# Side-chain swaps in a minibinder to a bacterial methylated-DNA--protein-cysteine methyltransferase

The target was a bacterial methylated-DNA--protein-cysteine methyltransferase.

Target sequence: MIVQPPETLTLDRIATPIGTALVVTDEAGVLRAFNWTDYEDRMLAWVARRYPKAALVEGRSPARPALEAYFAGDLGALSAVPWDGAGTAFQRKVWAALCAIPVGETWSYARLAQAIGRPTAVRAVGLANGSNPVALVVPCHRVIGSDGSLTGYGGGLPRKRWLLAHEGASFRDRLAA

Starting binder: MKLTDEERKILKMYLSFAGVETDDLSDREMAKIIYLIIKEMEDPDPDDQPEMYKVMEKYKKEVGF

Predicted starting complex, target first:
Amino acid sequence: MIVQPPETLTLDRIATPIGTALVVTDEAGVLRAFNWTDYEDRMLAWVARRYPKAALVEGRSPARPALEAYFAGDLGALSAVPWDGAGTAFQRKVWAALCAIPVGETWSYARLAQAIGRPTAVRAVGLANGSNPVALVVPCHRVIGSDGSLTGYGGGLPRKRWLLAHEGASFRDRLAA
Amino acid sequence: MKLTDEERKILKMYLSFAGVETDDLSDREMAKIIYLIIKEMEDPDPDDQPEMYKVMEKYKKEVGF
């Protein structure tokens, strides 16, 4: 084995307009997990399962400037953040395809399935999208229903709505309906 | 077949992530859809969503798997 798993993961807590972001990076500055404080227990449990030998320490992540720039209006700032979700081959295909969705655009679940060459596996692609451990930087929030409905989001629908609006994307707001 | 309230919340959450509307689905229908999703995945990993797989293992026989 020529690649070692991370020995230390740094957790940074970053204030944003939609809550405190939890950002986990390794020694090389690669983003390994991202979520929001109201989902902290689930994220930390996942980190512990995926990286059982790594020490998790509080600190400042090198991803912080890009995140701060994104929320300040530099909508392209996150594309340069390196990440690794430690997923299966299927999940990695889906997550890589998510990164091709431009800021301000959305794809349907069907379009995402087509993009990875699995047009008949729409719901499996959707679950892989929802299992994205590196939210925001891998833009799972940009996948919506074919009718424009927001469907689900691991950070909650209010955050998905905010992120899409911040990015200038079109969607249906089903809260009133 | 009847899920507990917590089991139902878990399945509804993962179905909503997959873009599936659950309001009109029975507990059996929700479980069946999750099994079909897992079957379509090339290389499913139970450690990714252990709470979901725990529910699915509990009801495996009842949904025909």
């Amino acid at each position: 084995m020529i690649v070692q798993p991370p020995e230390t993961l740094t957790l940074d807590r970053i204030a944003t307009p939609i809550g405190t972001a939890l950002v986990v990076t390794d020694e090389a500055g690669v983003l390994r997990a991202f979520n929001w404080t109201d989902y902290e227990d689930r994220m930390l449990a996942w980190v512990a399962r995926r990286y059982p030998k790594a020490a998790l320490v509080e600190g400042r992540s090198p991803a912080r400037p890009a995140l701060e720039a994104y929320f300040a209006g530099d909508l392209g700032a996150l594309s340069a953040v390196p990440w690794d979700g430690a997923g299966t081959a299927f999940q990695r295909k889906v997550w890589a395809a998510l990164c091709a969705i431009p800021v301000g655009e959305t794809w349907s679940y069907a379009r995402l399935a087509q993009a990875i060459g699995r047009p008949t596996a729409v719901r499996a692609v959707g679950l892989a999208n929802g299992s994205n451990p590196v939210a925001l930087v891998v833009p799972c929030h940009r996948v919506i229903g074919s009718d424009g409905s927001l469907t689900g989001y691991g950070g909650g629908l209010p955050r998905k709505r905010w992120l899409l609006a911040h990015e200038g994307a079109s969607f249906r707001d089903r809260l009133a309906a | 077949m009847k899920l507990t309230d917590e089991e139902r919340k878990i399945l509804k959450m993962y179905l909503s992530f997959a873009g599936v509307e659950t309001d009109d689905l029975s507990d059996r229908e929700m479980a069946k859809i999750i099994y079909l999703i897992i079957k379509e995945m090339e290389d499913p990993d139970p450690d990714d969503q252990p709470e979901m797989y725990k529910v699915m293992e509990k009801y495996k026989k009842e949904v025909g798997f």

Every structure and binding outcome here came from computation, not measurement.

Design 1. The Asp45Lys + Pro50Leu change was predicted to hurt binding greatly. In the parent, the starting binder, loop residue Asp45 formed a salt bridge with target Arg50, and Pro50 in helix 3 rested against target Arg49. The variant could not be placed reliably on the target. Lysine facing arginine may have turned attraction into repulsion, but the leucine could also have been responsible.

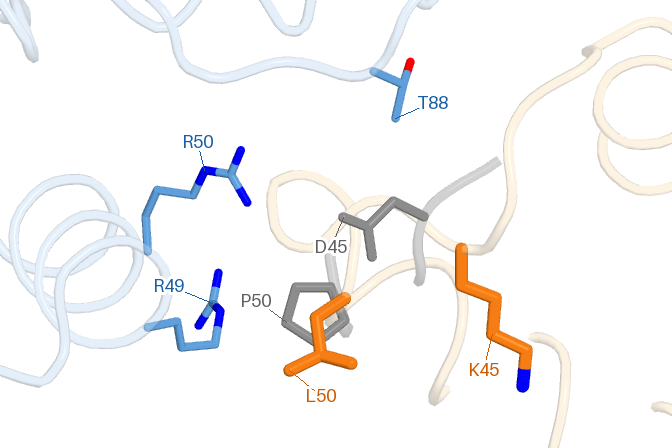
Asp45Lys + Pro50Leu near target Arg49, Arg50 and Thr88, with old side chains gray, new ones orange and target residues blue. Throughout, dashed lines are the polar contacts of just the one model drawn; the description keeps to bonds found in a majority of the models.

Design 2. Phe17Pro + Val20Ala gave a binder predicted to bind far worse. Phe17 in helix 1 had lain against target Gly130, Tyr153 and Gly154. Proline kept only Tyr153 of these, adding a backbone hydrogen bond to target Tyr109, while Ala20 lost the loop valine's contact with target Arg123. Both swaps removed nonpolar surface, and proline may also have strained the helix.

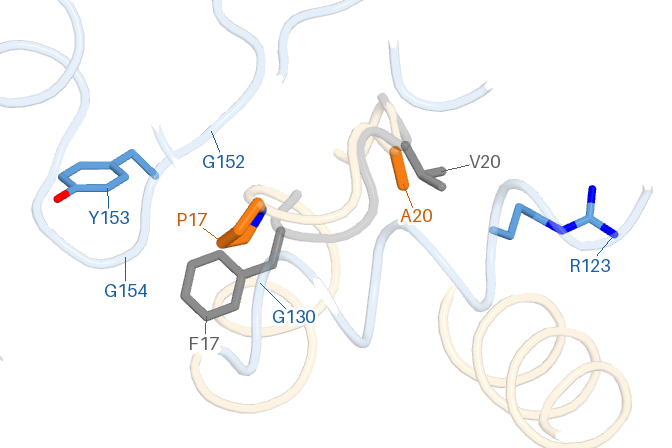
Phe17Pro + Val20Ala beside target Arg123, Gly130, Tyr153 and Gly154.

Design 3. The Glu42Arg + Pro50Leu form was expected to grip the target much less tightly. Binder loop residue Glu42 had lain against target Phe90 and formed salt bridges with Lys93 and Arg118. No dependable bound arrangement emerged for the variant. Arginine seemed ill suited to those positive neighbors, but Pro50Leu was shared with design 1, so neither charge reversal could be blamed alone.

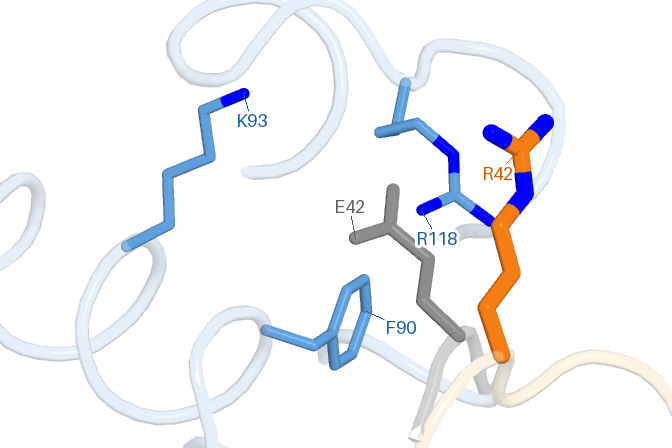
Glu42Arg with target Phe90, Lys93 and Arg118.

Design 4. The Ile34Leu variant was predicted to bind about as strongly as the parent. Ile34 in helix 2 had made no consistent contact, and leucine only grazed target Leu127. Exchanging similar side chains at the margin of the site apparently mattered little, and the parent was retained.

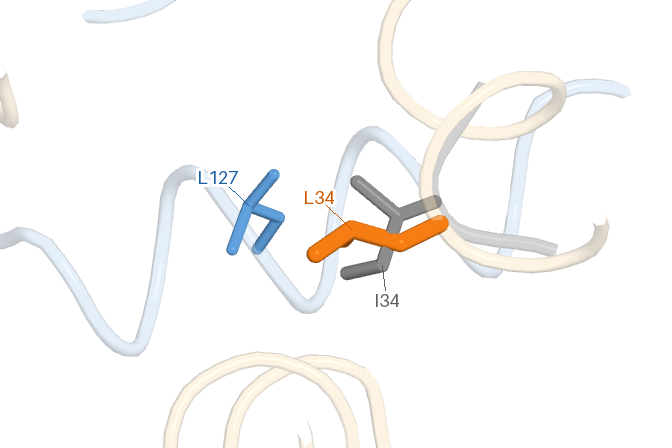
Ile34Leu near target Leu127.

Design 5. With Asp47Ala + Asp48Trp, predicted binding improved. Binder loop position 47 kept its hydrogen bond to target Arg49, which used the binder's backbone and so needed no aspartate. Asp48 had formed a salt bridge with target Arg50 and a hydrogen bond to Gln91. Tryptophan gave up the salt bridge but still bonded to Gln91, and it nestled against target Trp46, Arg50, Gly87, Gln91, Trp95 and Pro133. Burying a large ring among these partly aromatic neighbors plausibly drove the gain, although neither swap was tested alone. This design became the parent.

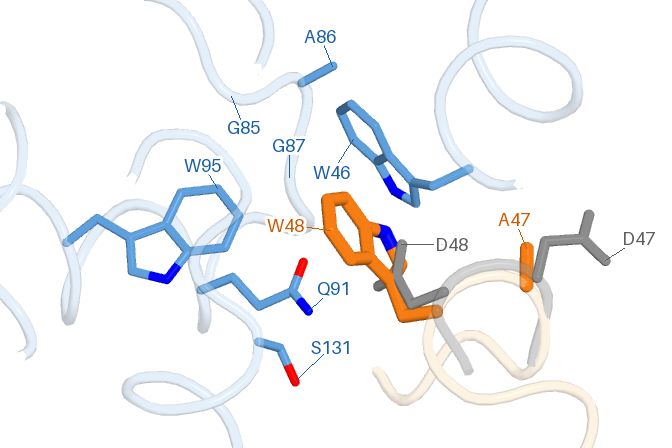
Asp47Ala + Asp48Trp among target Trp46, Gly87, Gln91, Trp95 and Ser131.

Design 6. The Phe17Trp change helped predicted binding. Like phenylalanine, tryptophan lay on target Gly130 and Gly154, though it no longer contacted Tyr153, and binder Gln49 gained contact with target Leu127. Glycines leave the backbone exposed, and a broader flat ring may have covered it better, but the contacts alone did not explain the gain. The swap was carried into the new parent.

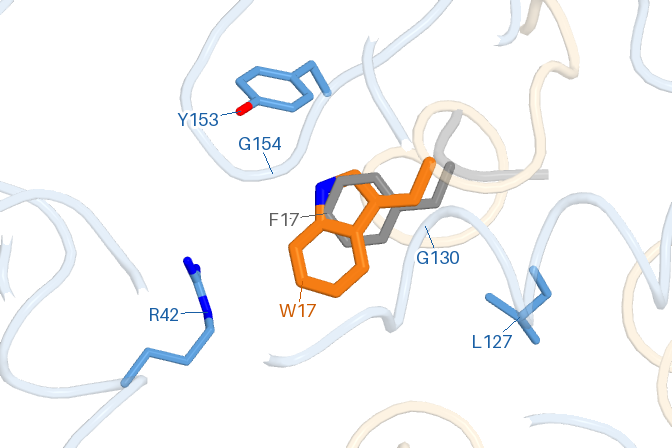
Phe17Trp with target Leu127, Gly130, Tyr153 and Gly154.

Design 7. Asp43Glu made the binder bind far worse in the prediction. In its loop, Asp43 had sat against target Thr88 and Phe90, hydrogen bonding to Thr88 and to the backbone of Ala89 and Phe90. Glutamate still touched Thr88 but kept only the Ala89 bond, and a salt bridge regained between binder Asp45 and target Arg50 did not compensate. With the charge unchanged, the extra methylene probably pushed the carboxylate out of register.

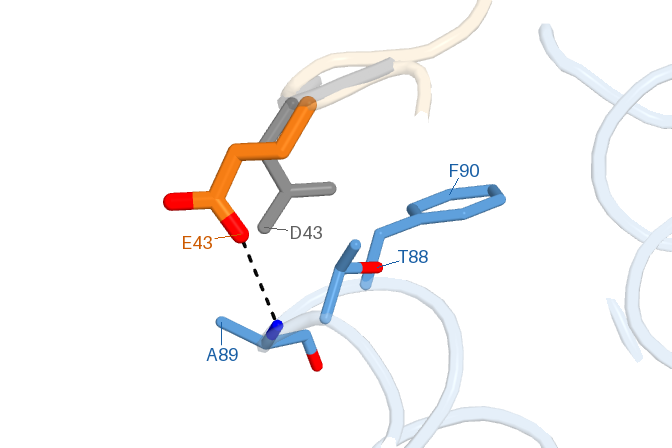
Asp43Glu at target Thr88, Ala89 and Phe90.

Design 8. The Ile37Val + Asp43Glu form had a much weaker predicted grip. Ile37 in helix 2 had contacted target Arg123, Ala124 and Leu127, and the shorter valine missed Ala124. Glu43 touched Thr88 without hydrogen bonding. Binder Glu42 lost its salt bridge to target Lys93 and Trp48 its bond to Gln91, although Trp17 gained contacts with Tyr153. Since Asp43Glu alone had produced a large drop, the valine's share was unclear.

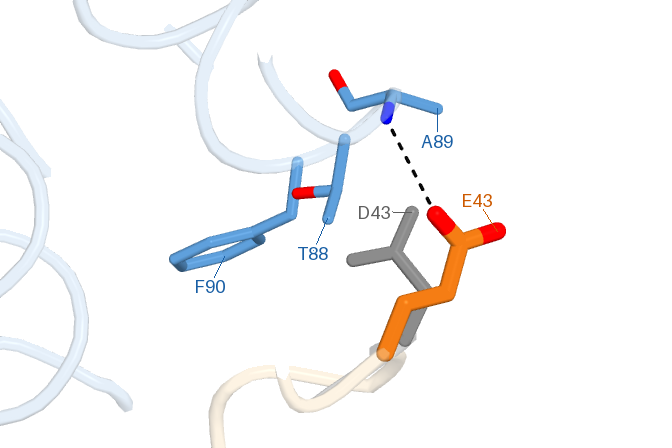
Asp43Glu, from the paired swap, at target Thr88, Ala89 and Phe90.

Design 9. The Glu40Pro + Gln49Pro variant was expected to bind far less strongly. Glu40 in helix 2 had touched target Ala121, bonded through its backbone to Arg118 and accepted a hydrogen bond from the Ala124 backbone. Binder loop residue Gln49 had touched target Leu127 and bonded to Ser131. The variant had no trustworthy placement. Prolines could not have supplied those side-chain bonds and may have distorted the binder's backbone.

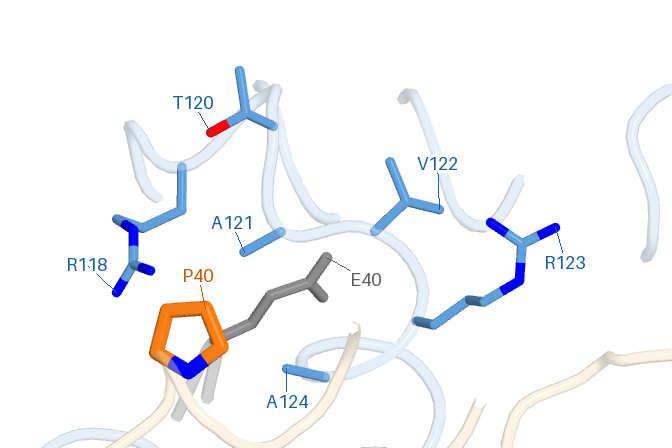
Glu40Pro laid onto the parent's pose, near target Arg118, Ala121 and Ala124.

Design 10. With Asp43Glu + Lys54Gln, computed binding worsened. Glu43 only brushed target Thr88 and Ala89, without the aspartate's hydrogen bonds, and binder Glu42 no longer packed against target Arg118. Position 54 in helix 3 made no lasting contact as either residue. The drop was clear but smaller than for Asp43Glu alone, a difference the contacts left unexplained.

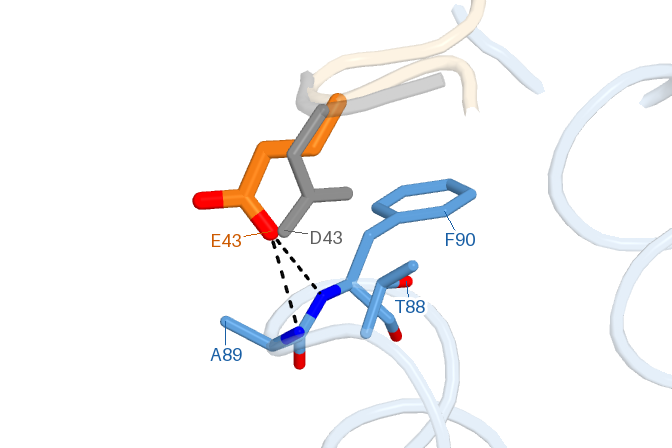
Asp43Glu with target Thr88, Ala89 and Phe90.

Design 11. The Ser16Arg + Asp43Gly change was predicted to hurt binding severely. Ser16 in helix 1 had shared a backbone-to-backbone hydrogen bond with target Gly152, whereas arginine found no stable partner. Gly43, with no side chain to accept hydrogen bonds, scarcely reached target Thr88. Binder Glu40 gained a salt bridge to target Arg118 but lost its Ala124 bond, and Glu42 parted from Lys93. Either swap could have contributed.

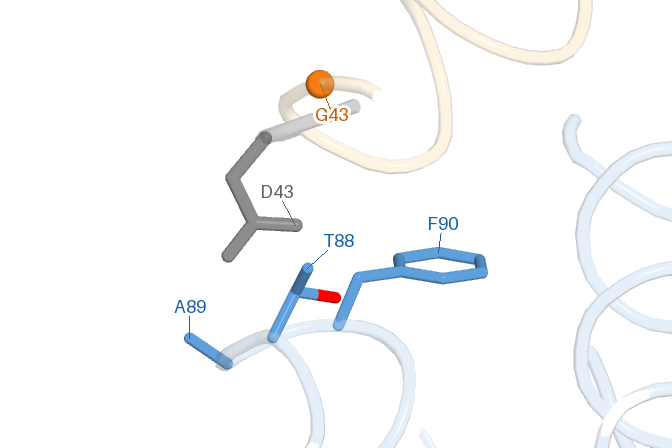
Asp43Gly at target Thr88, Ala89 and Phe90.

Design 12. Asp43Leu left the binder with far worse predicted binding. Leucine made none of the aspartate's hydrogen bonds and only skimmed target Thr88. Binder Glu42 also lost target Phe90 and Lys93, and Trp48 lost Gly87. Leucine branches like aspartate but is nonpolar, while glutamate had matched the charge but not the length, so the site appeared to need both polarity and a short reach.

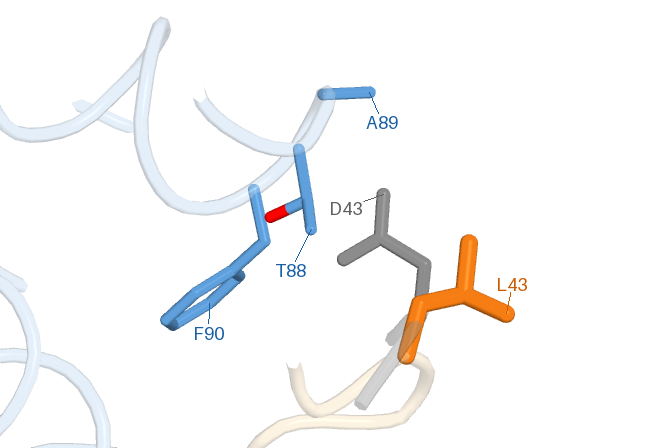
Asp43Leu at target Thr88, Ala89 and Phe90.

Design 13. The Tyr14Met form was modelled as gripping much less tightly. Methionine in helix 1 touched target Leu127 as tyrosine had, so the direct contact did not explain the loss. However, binder Met41 shifted from Leu127 to Phe90, Gln49 also left Leu127, and Trp48 lost its bond to target Gln91. The rigid ring may have organized the binder's packing around Leu127 in a way a flexible chain could not.

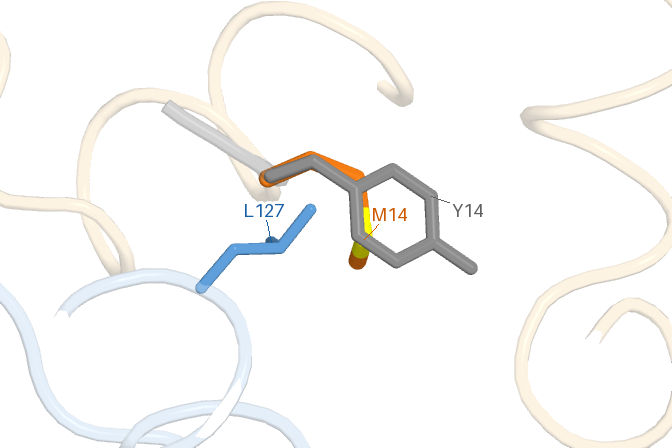
Tyr14Met against target Leu127.

Design 14. The Ile37Thr + Asp43Glu variant was predicted to bind far less strongly. Threonine, like valine, kept target Arg123 and Leu127 but missed Ala124. Glu43 bonded to the target's Ala89 backbone and, through its own backbone, to Thr88, but lost Phe90. Binder Glu42 again parted from target Lys93. A new salt bridge from binder Glu21 to target Arg174 and wider Trp17 contacts were not enough, and Asp43Glu once more obscured the effect of position 37.

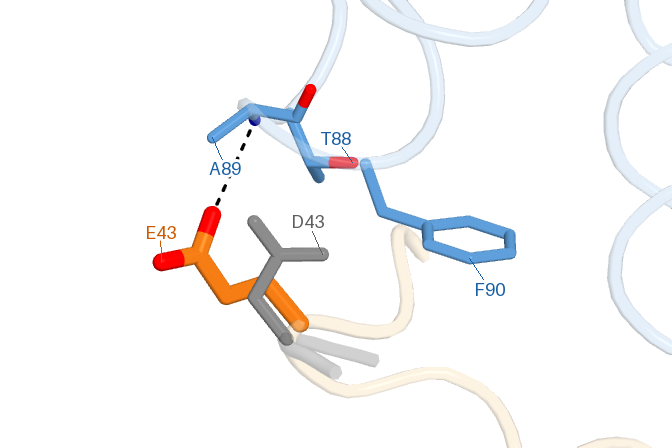
Asp43Glu beside target Thr88, Ala89 and Phe90.

Design 15. With Ala18Gln + Glu40Asp, predicted binding worsened sharply. Ala18 in helix 1 had fitted against target Gly126 and Leu127, and Glu40 had reached the target's Ala124 backbone. No convincing complex was obtained. Glutamine may have been too bulky for that close fit, or aspartate too short for the hydrogen bond.

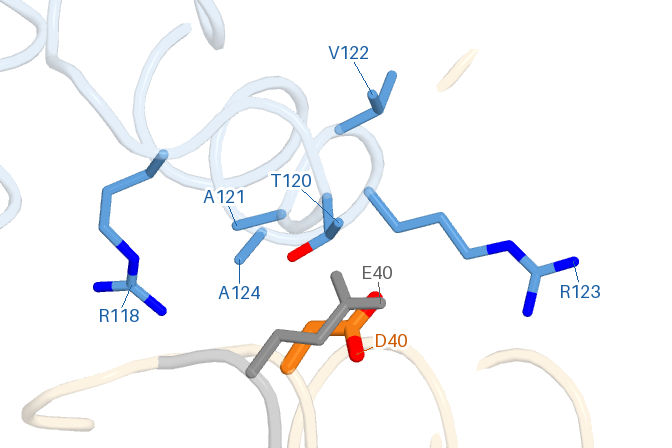
Glu40Asp near target Arg118, Ala121 and Ala124.

The best binder was design 6, carrying Phe17Trp + Asp47Ala + Asp48Trp. It had a confidently modelled interface and was predicted to bind far better than the start.

Final binder: MKLTDEERKILKMYLSWAGVETDDLSDREMAKIIYLIIKEMEDPDPAWQPEMYKVMEKYKKEVGF

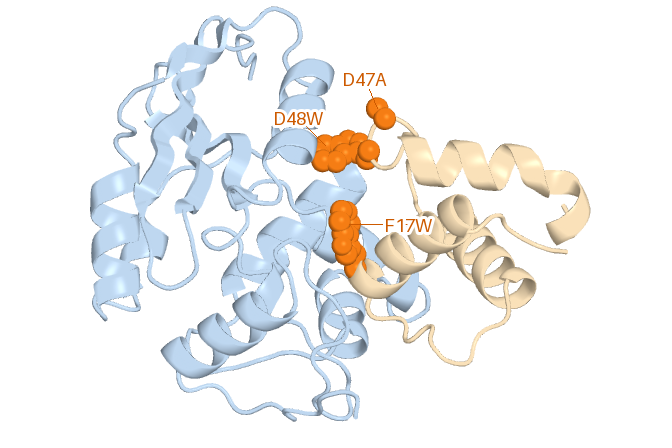
The final complex, with the target pale blue, the binder pale orange and side chains that differ from the start shown as orange spheres.

The predictions favored large aromatic side chains at two binder positions: Trp17 over target Gly130 and Gly154, and Trp48, introduced with Ala47, among target Trp46, Gln91, Trp95 and Pro133. They also favored a short carboxylate, Asp43, against target Thr88, Ala89 and Phe90, and the ring of Tyr14 at target Leu127. Binder Ala18, Ile37, Met41, Gln49 and Met52 completed the packing around that leucine, while Glu40 bonded to the target's Ala124 backbone and Glu42 paired with Lys93 and Arg118. These side chains are best retained, though none was changed alone. Position 34 tolerated leucine.

The clearest swaps to avoid were glutamate or leucine at binder position 43 and methionine at 14. On evidence from paired swaps only, the predictions also disfavored positive charges at 16, 42 and 45, prolines at 17, 40 and 49, added bulk at 18, a shorter acid at 40 and leucine at 50.